Q: The target is RuvA, the Holliday junction branch migration complex subunit, from the Patescibacteria group. Target sequence: MIISLCGKITHKSNNFIILENAGIGYQIFFNDIDKVGLGEELGVFVHEYVREDKHDLYGFLNFEKLQFFLKLLSISGVGPKMAQNIVGLGIDKIQKSILEGDASLIQGIPGVGKKTAQKIVLELRGSIDKILEKSQVNQEVVSALTGLGYSRTEAEEVLRHVAGDISGTEAQLKAALKLLGR
The binder is a 70-residue minibinder. Starting sequence: HRRSRRSRRRRRLRRQLRRVRQFRRLFRRYIARYEERGPDGEEGRRVLSELKIFERLFAAAEEYFEEELQ

Predicted starting complex, target first:
Amino acid sequence: MIISLCGKITHKSNNFIILENAGIGYQIFFNDIDKVGLGEELGVFVHEYVREDKHDLYGFLNFEKLQFFLKLLSISGVGPKMAQNIVGLGIDKIQKSILEGDASLIQGIPGVGKKTAQKIVLELRGSIDKILEKSQVNQEVVSALTGLGYSRTEAEEVLRHVAGDISGTEAQLKAALKLLGR
Amino acid sequence: HRRSRRSRRRRRLRRQLRRVRQFRRLFRRYIARYEERGPDGEEGRRVLSELKIFERLFAAAEEYFEEELQ
Repeated sequence: MIISLCGKITHKSNNFIILENAGIGYQIFFNDIDKVGLGEELGVFVHEYVREDKHDLYGFLNFEKLQFFLKLLSISGVGPKMAQNIVGLGIDKIQKSILEGDASLIQGIPGVGKKTAQKIVLELRGSIDKILEKSQVNQEVVSALTGLGYSRTEAEEVLRHVAGDISGTEAQLKAALKLLGR
Repeated sequence: HRRSRRSRRRRRLRRQLRRVRQFRRLFRRYIARYEERGPDGEEGRRVLSELKIFERLFAAAEEYFEEELQ
């Protein structure tokens, strides 16, 4: 589920907030602690990380950060804490690091060794090359479809067939839903 | 007999329509908060723009699901 949570910050630590909505407190792991305050009402873009023994929420102030987090999380050996720390370095800095093939910025993150940092840079760069084939589809439309319960693979495949013939994100979404709902 | 493809498809469409309506209510509240306070600089304007894009996308999805259920 890629959607946001709105609420009031009732607790703030160095790596998470508690966001209260309708009497329920949600613990959300969060890097931009210095950008928010106790008692502040705000919305947070959230990824729900579920494992047999874990049910954690990871939060971001904007959708671009959430999308980058999800991309990092798809890399073998990259967990949600590592992915969130990488996003916290700044998307612009990370993109520059990937383009230059320089792993030193990522290597500065605790728990990330030289070989792991180099793997992340290489896989993100390789992923960018393959995403050029997929970049013909609007990622906002993809994210809307996954929010409605379709897999990312289904959404991207359908949109590849639609994007060449239909301009406009709303029209592409409707066309994709028609094809997926058969 | 009772388990036609048509019946299962309509239940799916109704579930999706409820989900879309929930998303639209959420994004509208979020947009309203940003507009009331004013976006904080360039990042705030980007977030507001992204929220409006998603609200429009889910509006289009809602229209589609409503048409399919008629």
Where does it sit?

A: Its two helices lie across several patches of RuvA: the strand residues S4 to C6 and E40 to F45, the L61 to K65 stretch, the helix from E140 to L148 with nearby Y150, and the helix from T169 to K178. The site mixes greasy surface with charges of both signs. Every structure and outcome discussed here comes from a prediction model; no assay has measured any of it.

Q: Take Y30Q on helix 1 with L51F on helix 2. What do the old residues do?

A: Y30 hydrogen-bonds to the backbone of the target's G43 and V44 and rests on G43, while L51 covers F45. The variant is predicted to bind more tightly, so both mutations are kept. Q30 now hydrogen-bonds to the backbone of L61, and F51 reaches N62 as well as F45. The larger aromatic side chain probably covers more surface, though the two mutations are not separated.

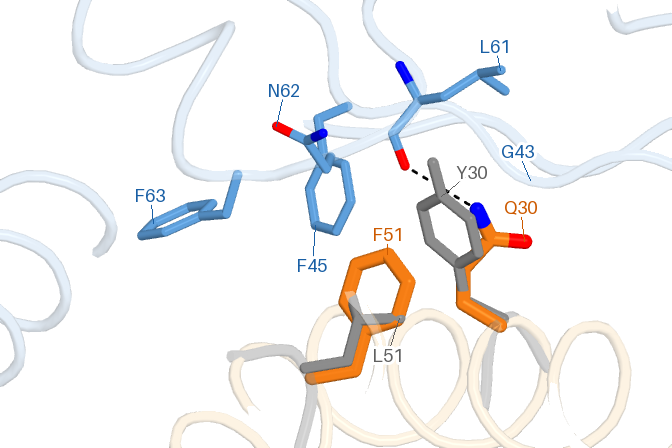
Y30Q and L51F near the target's G43, F45, L61, N62 and F63, with the old binder laid onto the new pose; old side chains are gray, new ones orange and target residues blue. Only one of the repeated predictions is pictured each time, with dashes for its possible hydrogen bonds; some don't hold up in repeat predictions, and the text doesn't count them.

Q: On that design, what about R46K, E50S and F58Y, all on helix 2?

A: R46 forms a salt bridge with the target's E64. E50 sits near that same E64, like charge facing like, but also hydrogen-bonds to the backbone of F63 and E64. F58 lies against A144 and L148. Together the mutations are expected to help, and this becomes the best design so far. K46 keeps the salt bridge, S50 settles against F45 and N62 while still bonding to F63's backbone, and Y58 adds a hydrogen bond to A144's backbone. Removing a negative charge beside E64 is one likely benefit.

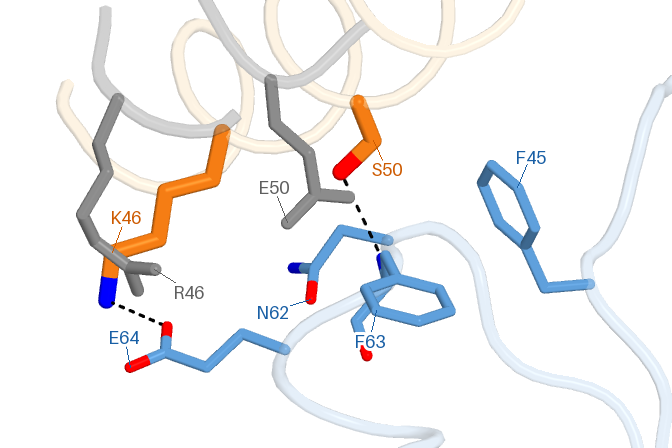
E50S and R46K beside the target's F45, N62, F63 and E64.

Q: Now R9M, L57H and E63L?

A: R9 hydrogen-bonds to the backbone of G181 at the end of the target chain. L57 is buried among E140, V141, T169, E170 and L173, and E63 pairs with K174. This variant is predicted to bind far more weakly, and the best design so far stands. The model settles on no reliable placement, so the new contacts can't be read. Putting polar histidine into L57's largely greasy pocket is a plausible part of the trouble.

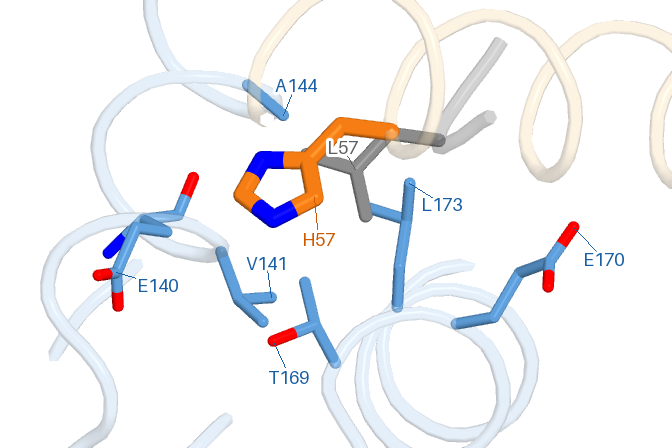
L57H among the target's E140, V141, A144, T169, E170 and L173.

Q: And three phenylalanines on helix 2: R56F, E63F and Y64F?

A: R56 has a salt bridge with the target's E170, E63 has one with K174, and Y64 touches L177 and K178 while hydrogen-bonding to L177's backbone. The trio is computed to be unfavorable and is dropped. F56 still lies on E170 and F64 on L177 and K178, but F63 only grazes K174. The likely cost is polar: both salt bridges and the hydrogen bond disappear.

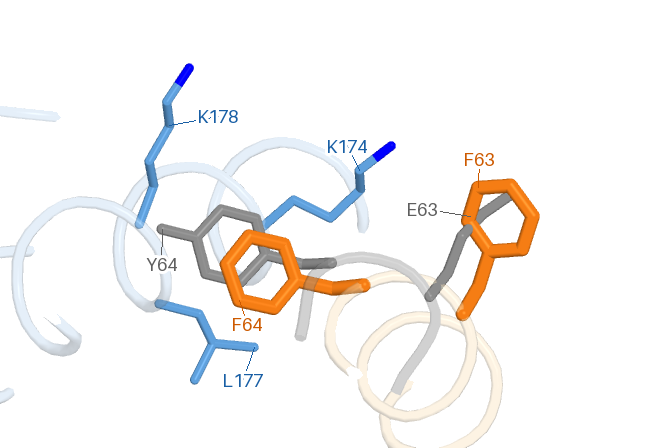
Y64F and E63F beside the target's K174, L177 and K178.

Q: What of Q16W on helix 1 with E43D, near the start of helix 2?

A: Q16 touches Y150 and hydrogen-bonds both to it and to the backbone of L148. E43 bridges K35 and K65, despite having D32 close by. The pair is expected to hurt badly, so neither mutation is carried forward. W16 keeps Y150 contact and the bond to L148's backbone, but loses the hydrogen bond to Y150. D43 merely brushes K35 and N62. Aspartate has the same charge as glutamate but is shorter, which may be why both salt bridges vanish.

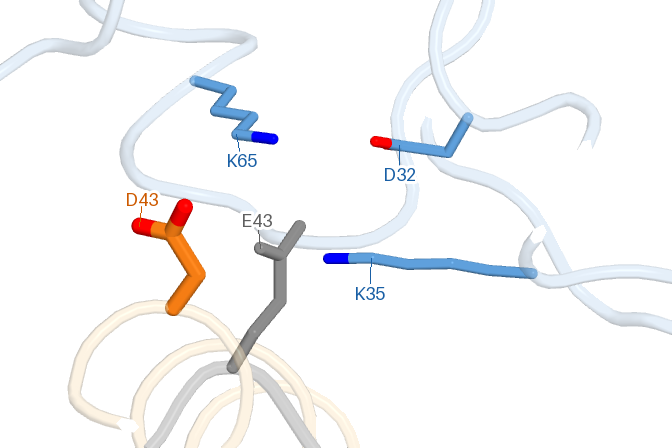
E43D near the target's D32, K35 and K65.

Q: Suppose Q16 becomes threonine instead, alongside Y58A?

A: Q16 has the bonds just described, and Y58 covers A144 and L148 while bonding to A144's backbone. This variant is predicted to bind more weakly; the best design so far is unchanged. T16 only skims L148, and A58 has no lasting contact with the target. Both replacements are smaller, which probably leaves surface uncovered, but their shares of the loss can't be divided.

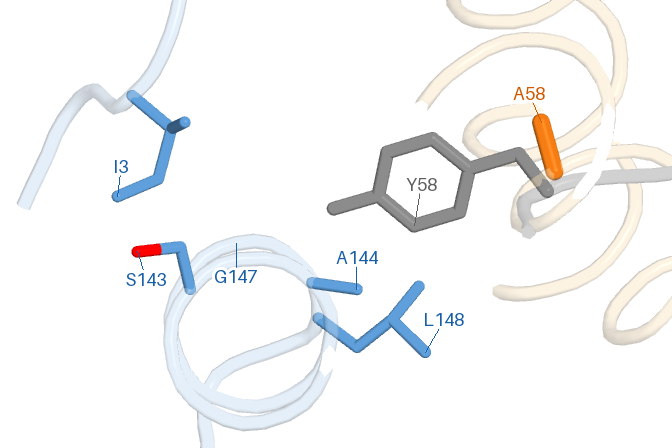
Y58A near the target's I3, S143, A144, G147 and L148.

Q: How about R19Y on helix 1 with V47A on helix 2?

A: R19 hydrogen-bonds to G147's backbone and lies on L148; V47 sits against L61. The pair is computed to be strongly favorable, and both mutations join the best design so far. Yet Y19 touches G147 and L148 only lightly, and A47 does little more at L61 and N62. Y58 does gain contact with I3, but the contacts as a whole don't explain so large a gain.

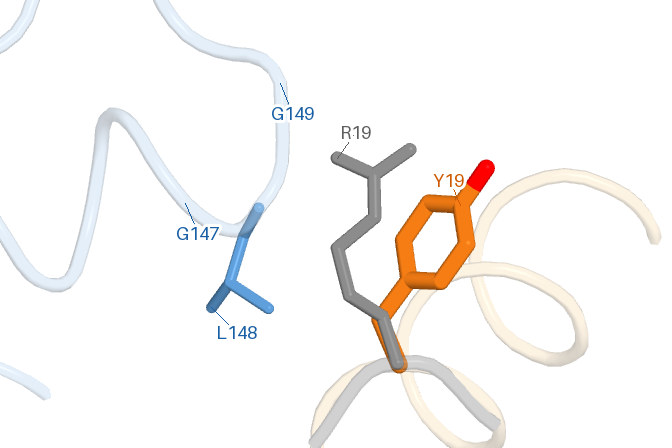
R19Y beside the target's G147, L148 and G149.

Q: From there, E43Q and A61S?

A: E43 still bridges K35 and K65, while A61 lightly meets L148, L173 and L177. The variant is predicted to bind much more weakly and is set aside. Q43 rests on K35 and L61, S61 behaves much as A61 did, and Y58 loses I3. Glutamine is nearly the size of glutamate but uncharged, so the lost attraction to two lysines is the likelier cause.

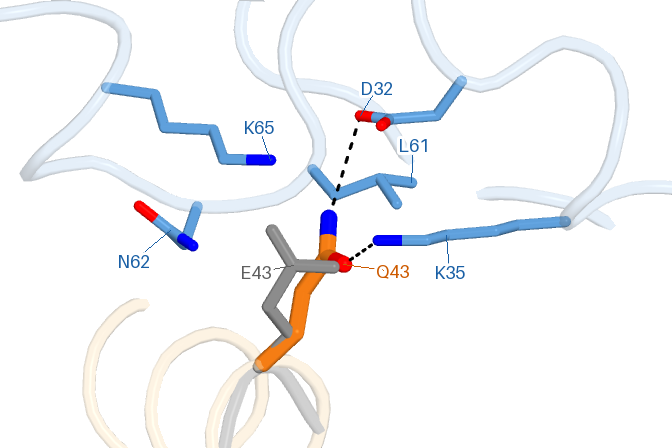
E43Q near the target's D32, K35, L61, N62 and K65.

Q: And R33Q on helix 1 with Y58G?

A: R33 pairs with E40 and hydrogen-bonds to E41's backbone. Y58 touches I3, A144 and L148 and bonds to A144's backbone. Making both changes is expected to hurt severely, so the best design so far remains. Neither new residue holds a steady contact, and F23 loses I3 and G147. Glycine has no side chain to fill Y58's place, which may account for part of the damage.

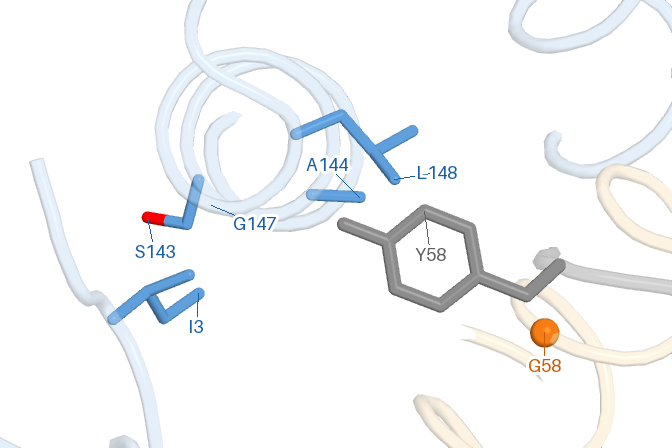
Y58G near the target's I3, S143, A144, G147 and L148.

Q: What if K46 becomes glutamate and Y58 becomes proline?

A: K46 lies along N62 and E64 and forms a salt bridge with E64; Y58 has the contacts just given. K46E with Y58P is computed to be highly unfavorable, and neither is kept. No trustworthy pose emerges, so there are no new contacts to compare. Either mutation could be to blame: E46 would repel E64, and proline tends to break helices.

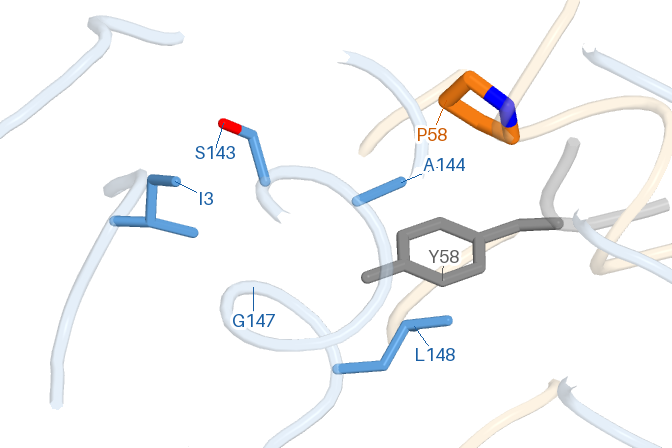
Y58P near the target's I3, S143, A144, G147 and L148.

Q: Q16T again, this time with L57I?

A: Q16 links to Y150 and L148's backbone, and L57 fills the space between E140, V141, T169, E170 and L173. The result is predicted to be weaker binding, so the best design so far holds. I57 keeps all of those neighbors except E170, while T16 just grazes L148. Threonine is probably too short to replace glutamine's bonds, though I57 may contribute to the loss.

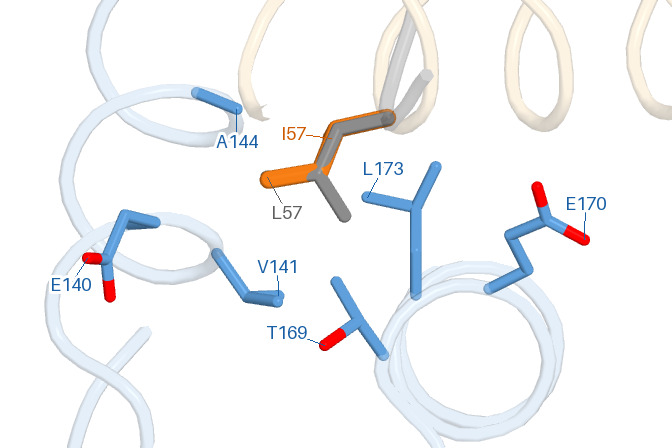
L57I among the target's E140, V141, A144, T169, E170 and L173.

Q: Then R12K, E43Q and E63K together?

A: R12 touches G181 and hydrogen-bonds to its backbone, E43 bridges K35 and K65, and E63 bridges K174. The combination is expected to hurt, and it is not adopted. K12 shifts to Y150, Q43 manages a hydrogen bond to K65, and K63 finds no stable partner. Lysine at 63 would repel K174, a likely contributor.

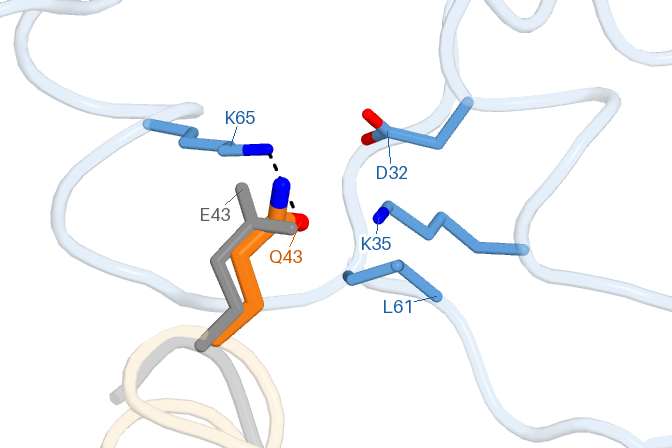
E43Q near the target's D32, K35, L61 and K65.

Q: Consider S50I with L57Q.

A: S50 nestles against F45, N62 and F63 and hydrogen-bonds to F63's backbone; L57 is in its usual pocket. This pair is predicted to weaken binding greatly, leaving the best design so far in place. Again the modelled pose is too uncertain to show what the new residues touch. Isoleucine can't make serine's hydrogen bond, and glutamine is a poor match for a greasy pocket, so either could matter.

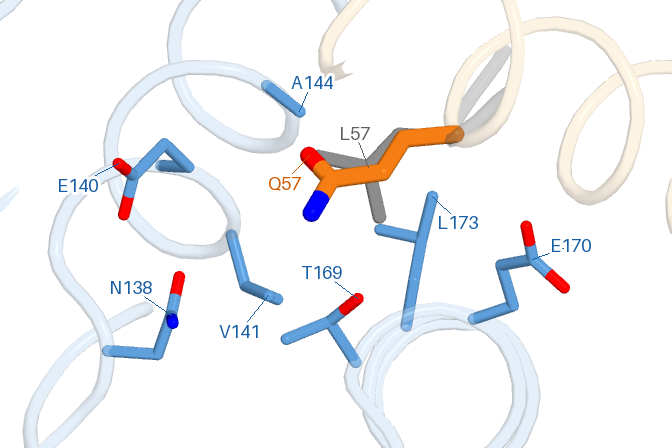
L57Q near the target's N138, E140, V141, A144, T169, E170 and L173, with the variant laid onto the earlier design's pose.

Q: What about two greasy swaps on helix 1, V20A and L26M?

A: V20 covers L148, and L26 lies on S4, L5 and C6. The variant is computed to be unfavorable and goes no further. M26 keeps all three neighbors, but A20 hardly meets L148. F27 gains F45, while S50 loses F63. Alanine's smaller size is a reasonable suspect, not a proven one.

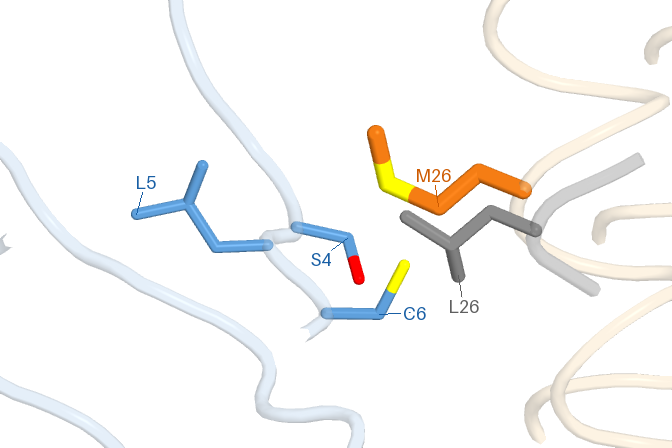
L26M against the target's S4, L5 and C6.

Q: And R9N, R33K and Y58Q?

A: R9 bonds to G181's backbone, R33 pairs with E40 and bonds to E41's backbone, and Y58 covers I3, A144 and L148. The trio is expected to hurt badly, so it is rejected. K33 keeps both the salt bridge and the hydrogen bond, but N9 touches nothing steadily and Q58 only skims A144. Losing the aromatic ring at 58 likely matters.

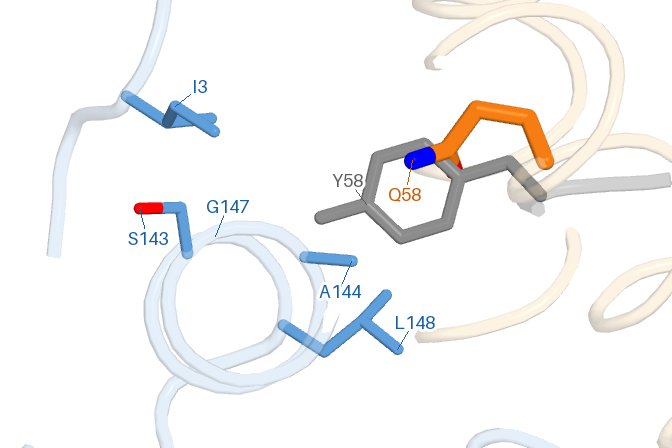
Y58Q near the target's I3, S143, A144, G147 and L148.

Q: Which design is the overall best?

A: It is the one with Y30Q, L51F, R46K, E50S, F58Y, R19Y and V47A, predicted to bind far more tightly than the start. Final sequence: HRRSRRSRRRRRLRRQLRYVRQFRRLFRRQIARYEERGPDGEEGRKALSSFKIFERLYAAAEEYFEEELQ

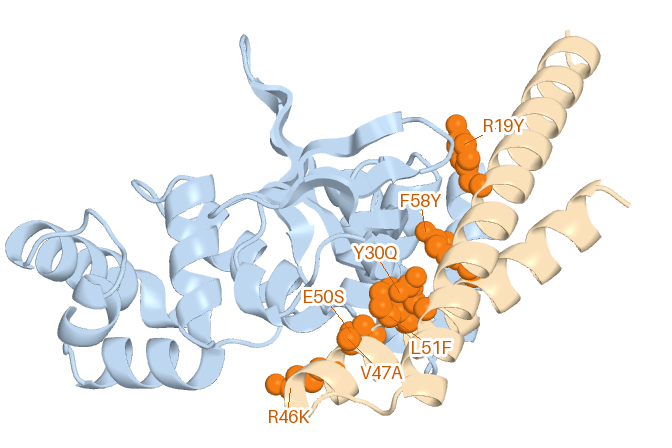
The whole final complex, with the target pale blue, the binder pale orange and the side chains that differ from the start shown as orange spheres.

Q: So what does this target want from a binder?

A: The predictions favor a greasy core with charges matched around it. At 57, leucine suits the pocket between the target's two helices; histidine, glutamine and even isoleucine all appear in weaker variants. At 58, tyrosine offers a ring and a hydrogen bond, and alanine, glycine, proline and glutamine all come with losses. F51, F54, L26 and V20 cover more of the greasy surface.

Around that core, E43 faces K35 and K65, and neither a shorter acid nor a neutral glutamine fares well there. E63 suits K174, where leucine, phenylalanine and lysine all accompany losses. A positive residue at 46 suits E64, and a small polar serine at 50 avoids crowding E64 with negative charge. Q16 is worth keeping for Y150 and L148's backbone, as are R9 and R12 for G181 and R33 for E40 and E41.

What to avoid is like charge facing like, a shortened side chain where reach matters, and polar groups in the pocket at 57. Since every variant combines mutations, these are leanings and not isolated effects, and the large gain with R19Y and V47A remains unexplained.